# Maturing an antibody Fv against CowN, mutation by mutation

The surface covered here is mostly helical and crowded with charge. Arginines sit close to a run of acidic side chains, with a small loop at one edge and a few glutamines and a leucine between. A binder therefore has to pair with charges of both signs and still find places for its nonpolar side chains. The target is CowN, the N(2)-fixation sustaining protein, from an unclassified member of the Spirulinaceae.

Target: MTSSGADRYVSFQGIDCEGDACTILKRVRAYASERARASAWADYLAARLAQQVALGQDDLFFVCSQVNPIRALLQERGDRQALDLLEHIEEDCC

Starting Fv, VH then VL: VH: QVQLQQSGAELMKPGASVKISCKATGYSFTSSAYEWVKQRPGHGLEWIGEIRPRHGLINYNEKFKGKATFTADTSSNTAYMQLSSLTSEDSAVYYCARTSLGSYLSNFYWGQGTSVTVSS VL: DIKMTQSPSSMYASLGERVTITCKASQDIDNSLSWFQQKPGKSPKTLIYRASNLSDGVPSRFSGSGSGQDYSLTISSLEYEDMGIYYCLQYALFPLTFGSGTKLEIK

A model of the two together, with the target as the first chain:
Amino acid sequence: MTSSGADRYVSFQGIDCEGDACTILKRVRAYASERARASAWADYLAARLAQQVALGQDDLFFVCSQVNPIRALLQERGDRQALDLLEHIEEDCC
Amino acid sequence: QVQLQQSGAELMKPGASVKISCKATGYSFTSSAYEWVKQRPGHGLEWIGEIRPRHGLINYNEKFKGKATFTADTSSNTAYMQLSSLTSEDSAVYYCARTSLGSYLSNFYWGQGTSVTVSS
Amino acid sequence: DIKMTQSPSSMYASLGERVTITCKASQDIDNSLSWFQQKPGKSPKTLIYRASNLSDGVPSRFSGSGSGQDYSLTISSLEYEDMGIYYCLQYALFPLTFGSGTKLEIK
């Protein structure tokens, strides 16, 4: 059995650390770009995200290195779905 | 096999406090969020809040701030809710529910409920 | 707070009938929705999580569908044991909010 369909199968039965990190960062980018909801955590993460792009840094590496600021932002925004995913990533991927 | 065991029914006087326990077995206590839910006849289900033992994060429904206090004891795998200054409006069945953390396995597992009756 | 508008509040249906219950969220909840069944004197039982995933041990006649703001629970062929109250719950944003419930009775 080849693994060409394995990403979807693994995602249903296993951990997709890089995909989950991508999902978190999409949420963080959206929150960090909300001009009406500026916060110290949003400002900090906006700067770190710009640096990530400049350095070509892997998404999972970024999430694991910034887990506490990301958690603080998601808590401020009340984003329970993303908080759940972040704790999963921290436990199983970092 | 996921299982939540709540403490037994409570008969309380107005003004007292009560502490309800929710013991988790069959899974990692710190890899979960624990929800507290109130049910009165005619009022449906009402979310009180949640506790996340791994980092001690607590989120209260604003309606229950000052009424409910959450704690967790990782050595006994038990989540607690204390209700203070009890009134007849606090007479209800209280549920704890557990969710695994992670987008794919966000299934809710419910405890059996704890009846609290506040008498005159 | 996200308001969950559940319909209908109560209904009668015949054995073998296809039953549909709906919930509308006041904003996009990205499939962070569960359906529960509660029978008298019992705790809620999870039927569906993440809008469409069947919880373990739930009969295949139950299914969930929808996305965005609009979600449905369907019972393909009603059985007597399906009587009870059905609730939806959004868990995308704090505070978590339930629908008001649908009481399902068999005539």

Residues are numbered sequentially along each chain, not by an antibody scheme. Structures and outcomes alike were computed, not measured, so experiments might disagree.

In the starting model, VH E35 and E50 formed salt bridges with target R80. VH R52 paired with D84, and VH R54 with E91. VL D30 paired with R27 at another edge, while VL Y91, F94 and L96 lay against R80. Each mutant below was compared with the parent, meaning the best design so far.

## VL D30Q and VL L96Y

This mutant changed D30 in CDR-L1 to glutamine and L96 in CDR-L3 to tyrosine. It ranked far worse, and the parent was kept. D30 had formed a salt bridge with target R27, and L96 had rested against R80. The model found no placement it could trust for either new residue. Glutamine carries no charge to pair with R27, which may have contributed, but the two mutations were not separated.

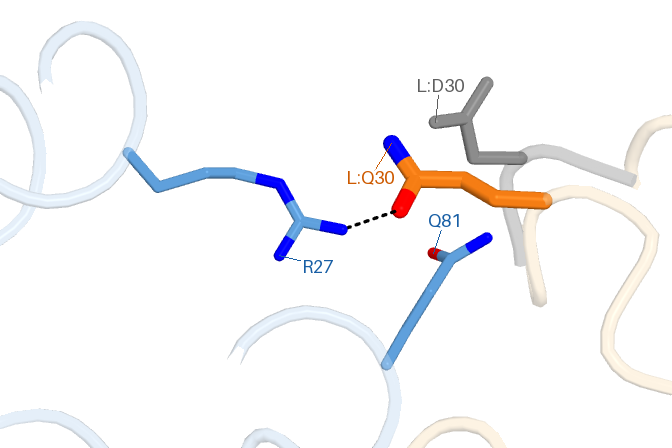
VL D30Q, with target residues R27 and Q81; the old side chain is gray, the new one orange and the target's residues blue. The close-ups each come from a single predicted structure, whose polar contacts are dashed; the text goes by what most predictions agree on, which may be fewer bonds.

## VH L101E and VL Y91S

Here L101 in CDR-H3 became glutamate and Y91 in CDR-L3 became serine. The pair was predicted to be highly damaging, so the parent stood. L101 had lain against target D84 and E87, and Y91 against R80. Neither replacement was placed reliably. A likely factor is that glutamate brought negative charge to two acids, though the share owed to Y91S is unknown.

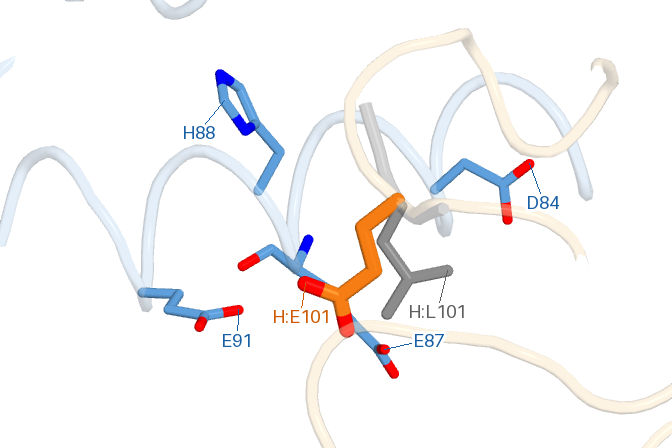
VH L101E laid onto the parent's pose, with target residues D84, E87, H88 and E91.

## VL S32A and VL F94M

S32 in CDR-L1 was changed to alanine and F94 in CDR-L3 to methionine. The mutant ranked worse and was dropped. S32 had hydrogen-bonded to target Q81, and A32 made no lasting contact. F94 had shared a backbone-to-backbone hydrogen bond with G78 while covering G78, R80 and L83; M94 instead lay against target S33. Alanine's side chain cannot hydrogen-bond, which may explain part of the loss, but the whole binder had also settled differently.

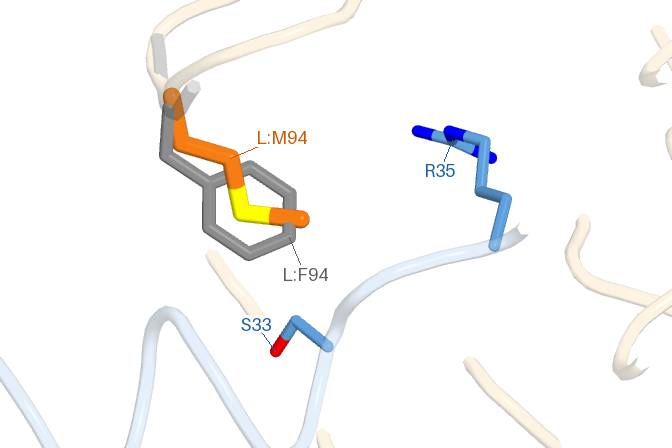
VL F94M, with the old binder laid onto the new pose and target residues S33 and R35.

## VH S31M and VL F94D

This mutant put methionine at position 31 of CDR-H1 and aspartate at VL position 94. It was expected to be a weaker binder than the parent, which remained in place. S31 had only grazed target E91, whereas M31 lay against it. D94 kept the backbone bond and the contact with G78 but lost R80 and L83. Elsewhere, VH R52 reached L83 and N59 touched Q75, while L101 left D84. Aspartate lacks phenylalanine's broad nonpolar ring, a plausible cost here, although the mutations were tested together.

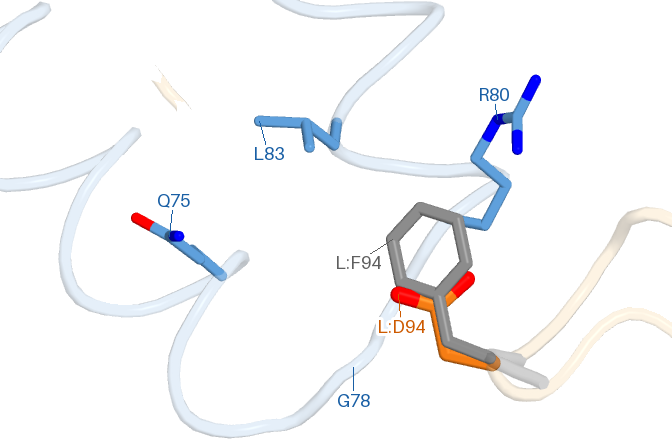
VL F94D, with target residues Q75, G78, R80 and L83.

## VH H55Y

A single mutation replaced H55 in CDR-H2 with tyrosine. The mutant ranked far lower, and the parent carried on. H55 had hydrogen-bonded to target R71 and E90 and rested against R71; Y55 could not be positioned with confidence. Tyrosine can hydrogen-bond too, so its greater size may have been the problem.

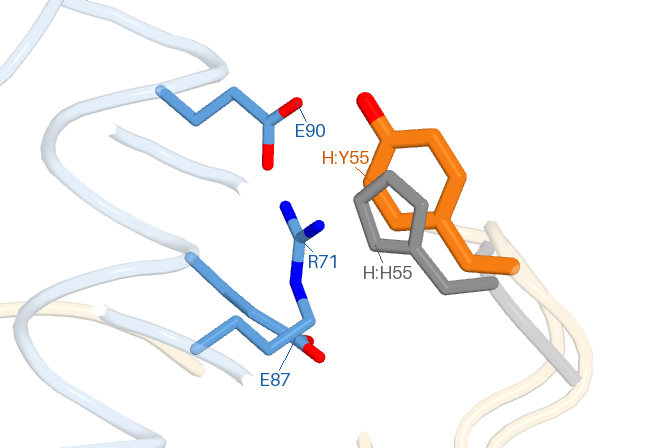
VH H55Y laid onto the parent's pose, with target residues R71, E87 and E90.

## VH S31E and VH L101V

Two VH positions changed together: S31 to glutamate and L101 to valine. This was another heavily damaging combination by prediction, and it was not carried forward. S31 had brushed target E91, while L101 had covered D84 and E87. Both new side chains lacked a dependable placement. Glutamate near E91 would add like charge, which may have hurt, but valine's smaller side chain could also have mattered.

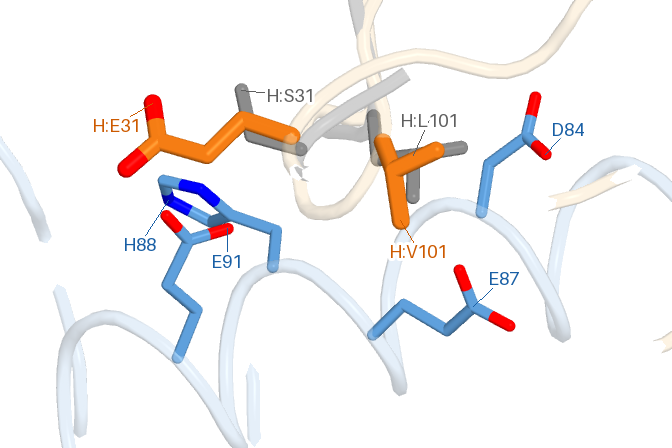
VH S31E and L101V laid onto the parent's pose, with target residues D84, E87, H88 and E91.

## VH F29Y and VL L93F

F29 in CDR-H1 became tyrosine, and L93 in CDR-L3 became phenylalanine. The mutant ranked better and became the new parent. F29 had made no steady contact, whereas Y29 hydrogen-bonded to target Q13. Position 93 lay against D79 both before and after. Tyrosine's hydroxyl offers polarity that phenylalanine lacks, so F29Y may have helped, but the pair was not split.

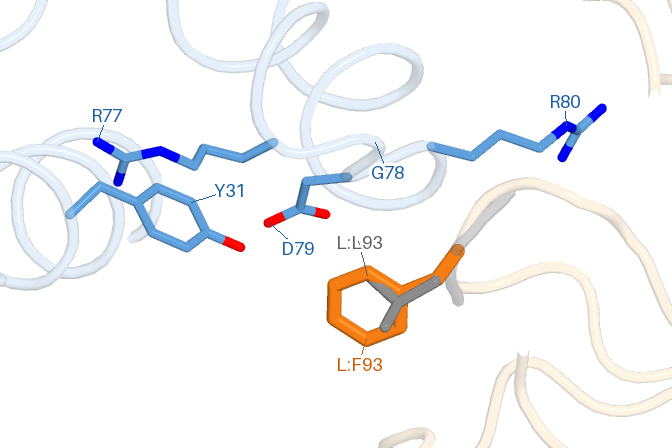
VL L93F, with target residues Y31, R77, G78, D79 and R80.

## VH S31Y

Position 31 was changed again, this time to tyrosine and alone. The mutation was predicted to be advantageous, and its mutant became the parent. S31 had no steady contact in the preceding model; Y31 lay against target E91, while VH R54 gave up its own packing there. The larger aromatic side chain probably covered more surface than serine could.

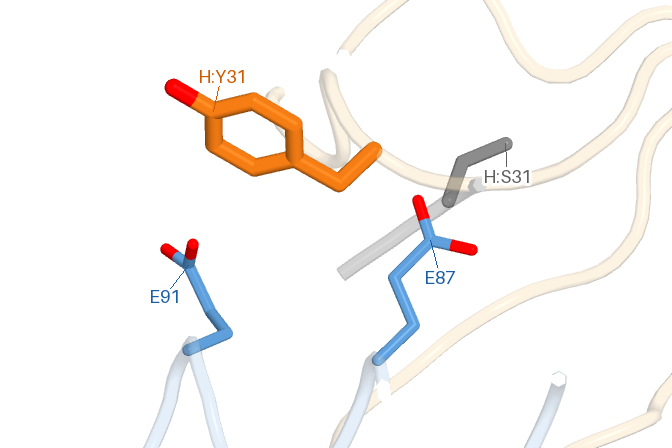
VH S31Y, with the old binder laid onto the new pose and target residues E87 and E91.

## VH L57Y

L57 in CDR-H2 was replaced by tyrosine. The mutant ranked worse, leaving the parent unchanged. Both side chains lay against target R71, but the binder shifted. VH Y31 gained contact with H88, and VL Y91 gained a hydrogen bond from its backbone to R80. In exchange, VH H55 lost its bond to R71, N59 its bond to Q75 and S106 its bond to D84. Tyrosine's extra bulk may have prompted the shift.

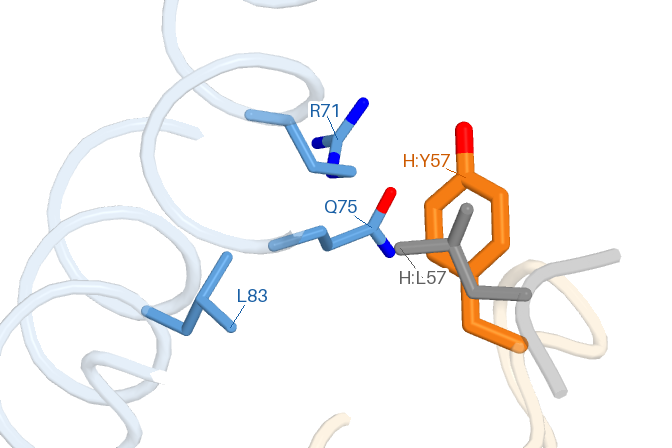
VH L57Y, with target residues R71, Q75 and L83.

## VH T99L

T99 in CDR-H3 became leucine. The mutation was predicted to be tolerated: the rank was about the same, and the parent was retained. T99 had made only glancing contact with target R80 and D84. L99 hydrogen-bonded to R80 through its backbone, while VH S106 lost its bond to D84. With so little contact from threonine at the outset, its polar side chain was perhaps not essential.

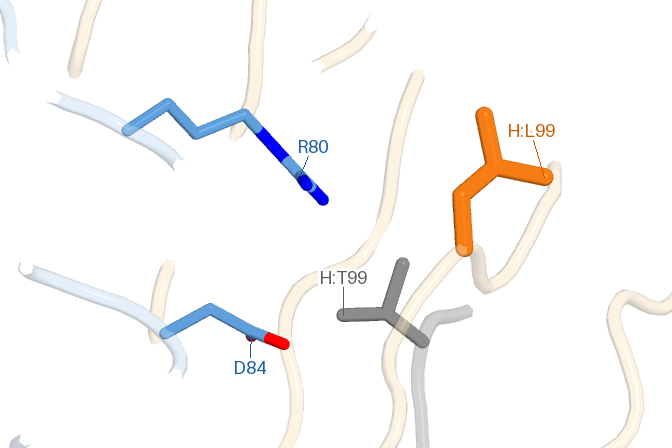
VH T99L, with target residues R80 and D84.

## VH Y31S and VL Y91S

One mutation returned VH position 31 to serine; the other changed VL Y91 to serine. Together they left the rank essentially level, and the parent was kept. S31 merely skimmed target E91, where Y31 had rested. S91 swapped side-chain contact with R80 for a backbone hydrogen bond to it. VH L101 gained contact with D84, and S106 lost its bond there. Since restoring S31 alone would undo an earlier gain, Y91S may have compensated in this setting.

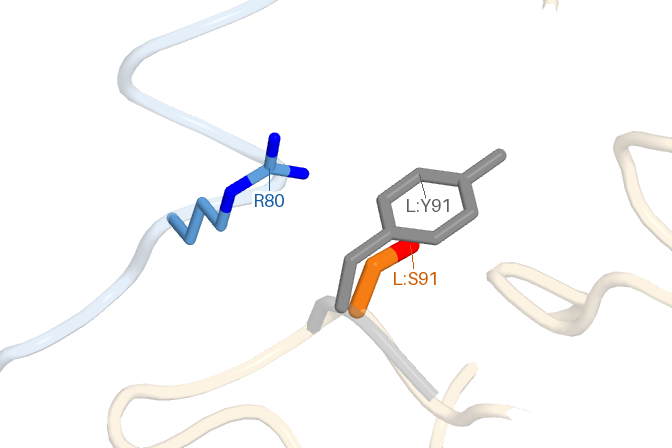
VL Y91S, with target residue R80.

## VH S106V and VL A92G

S106 in CDR-H3 became valine, and A92 in CDR-L3 became glycine. The mutant was predicted to bind worse and was set aside. S106 had hydrogen-bonded to target D84; V106 only skirted R80 and D84. G92 preserved the backbone-to-backbone bonds with R80 and Q81. Neighboring VL Y91 traded its packing against R80 for a backbone hydrogen bond. Valine's side chain cannot hydrogen-bond, a possible reason for the decline, but glycine's effect was not isolated.

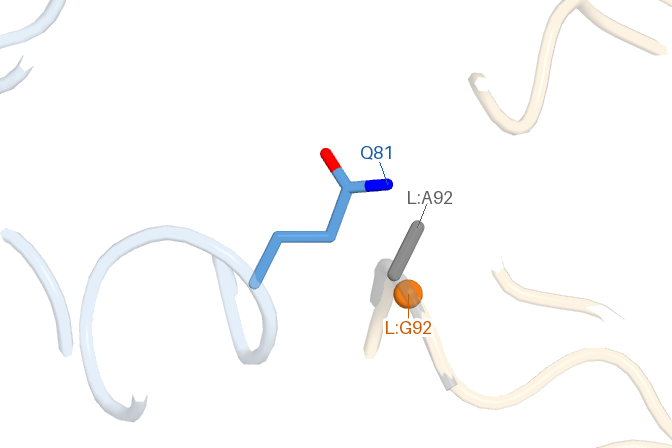
VL A92G, with target residue Q81.

## VL A92S and VL F93L

A92 was changed to serine, while position 93 went back to its original leucine. This mutant ranked higher and replaced the parent. S92 kept the backbone bonds with target R80 and Q81, and L93 still lay against D79. Farther off, VH R54 gained contact with E87, and VL Y91 formed a backbone-to-backbone bond with Q81. The contacts at the mutated positions did not change, so they do not explain the gain.

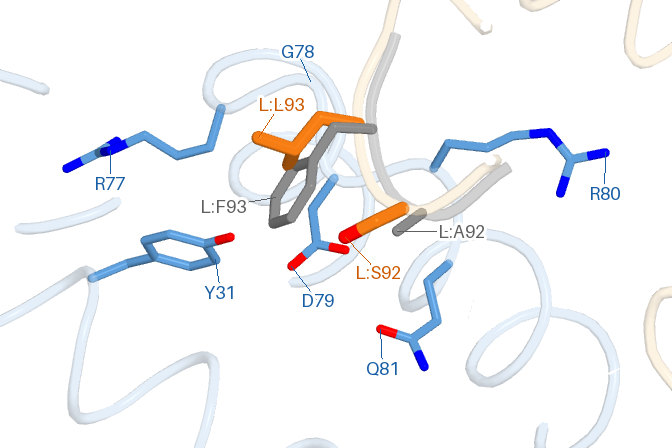
VL A92S and F93L, with target residues Y31, R77, G78, D79, R80 and Q81.

## VL S92L and VL F94D

Leucine replaced S92, and aspartate was placed again at position 94. The mutant fell far below the parent and was rejected. L92 kept its backbone bonds and added contact with target Q81. D94 held G78 but lost R80 and L83. VH R54 lost both its packing and its salt bridge with E87, and L101 moved from H88 to D84. Losing phenylalanine's nonpolar surface may again have been costly, though S92L could share the blame.

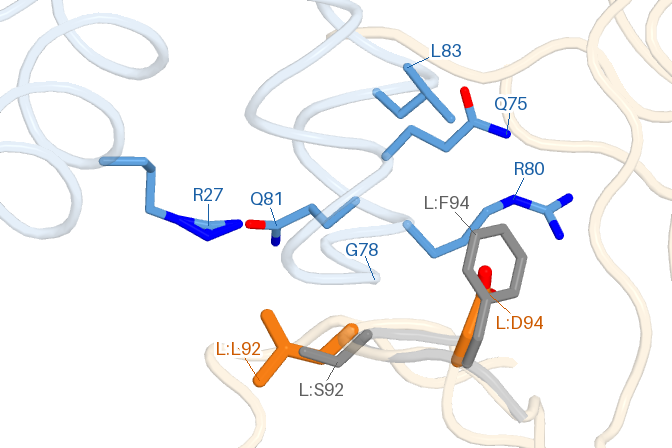
VL S92L and F94D, with target residues R27, Q75, G78, R80, Q81 and L83.

## VH S106T

S106 was changed to threonine alone. The mutant ranked worse, and the parent remained. The hydrogen bond to target D84 gave way to marginal contact with R80 and D84. VH T30 also left E91, S32 lost its bond to E87, and R54 its packing there. Threonine keeps a hydroxyl, so its added bulk is the likelier difficulty.

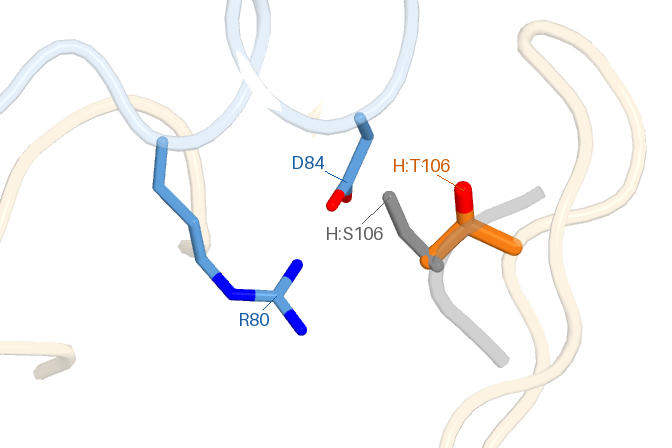
VH S106T, with target residues R80 and D84.

## The best design

The best design was the mutant carrying VL A92S and F93L. It differed from the start by VH F29Y, VH S31Y and VL A92S, and it ranked far better, with a confidently modelled interface.

Final Fv, VH then VL: VH: QVQLQQSGAELMKPGASVKISCKATGYSYTYSAYEWVKQRPGHGLEWIGEIRPRHGLINYNEKFKGKATFTADTSSNTAYMQLSSLTSEDSAVYYCARTSLGSYLSNFYWGQGTSVTVSS VL: DIKMTQSPSSMYASLGERVTITCKASQDIDNSLSWFQQKPGKSPKTLIYRASNLSDGVPSRFSGSGSGQDYSLTISSLEYEDMGIYYCLQYSLFPLTFGSGTKLEIK

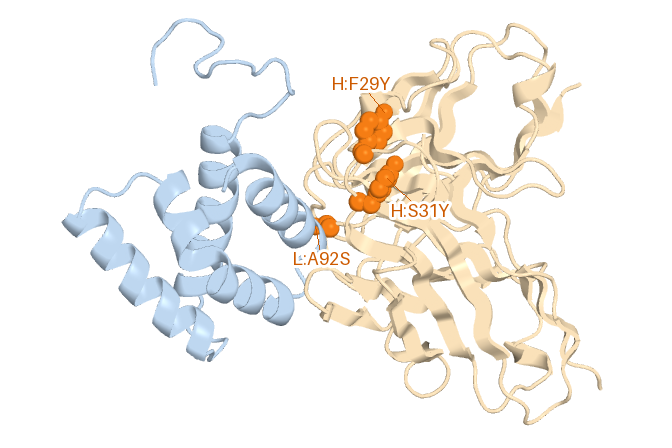
The whole final complex, with the target pale blue, the binder pale orange and the side chains that differ from the start as orange spheres.

## What this target wants from a binder

The predictions favored a charge-matched core. In the final model, VH E35 and E50 paired with target R80, VH R52 with D84 and E87, VH R54 with E87 and E91, and VL D30 with R27. The VH residues in this network were never mutated, so their importance is inferred from contacts; D30 was tested only alongside L96.

Around that core, the evidence was strongest where mutations stood alone. Histidine was favored over tyrosine at VH 55, leucine over tyrosine at VH 57, and serine over threonine at VH 106. Small size seemed to matter at 106, yet its bond to D84 also vanished in mutants that held their rank, so that bond alone did not decide the outcome. Tyrosine was favored over serine at VH 31, although its contact with E91 was not retained in the final model. VH 99 accepted threonine or leucine.

Other lessons carry more doubt. Keeping phenylalanine at VL 94 looked wise, because every mutant that replaced it ranked worse, but each also carried a second mutation. Leucine at VH 101 had similar, equally confounded support. VL 92 held on through its backbone and favored serine in combination with L93, while VL 93 met D79 as either leucine or phenylalanine. VL Y91 remained unresolved.

What to avoid, on these predictions, is added negative charge facing D84, E87 and E91, and extra bulk at VH 55, 57 and 106.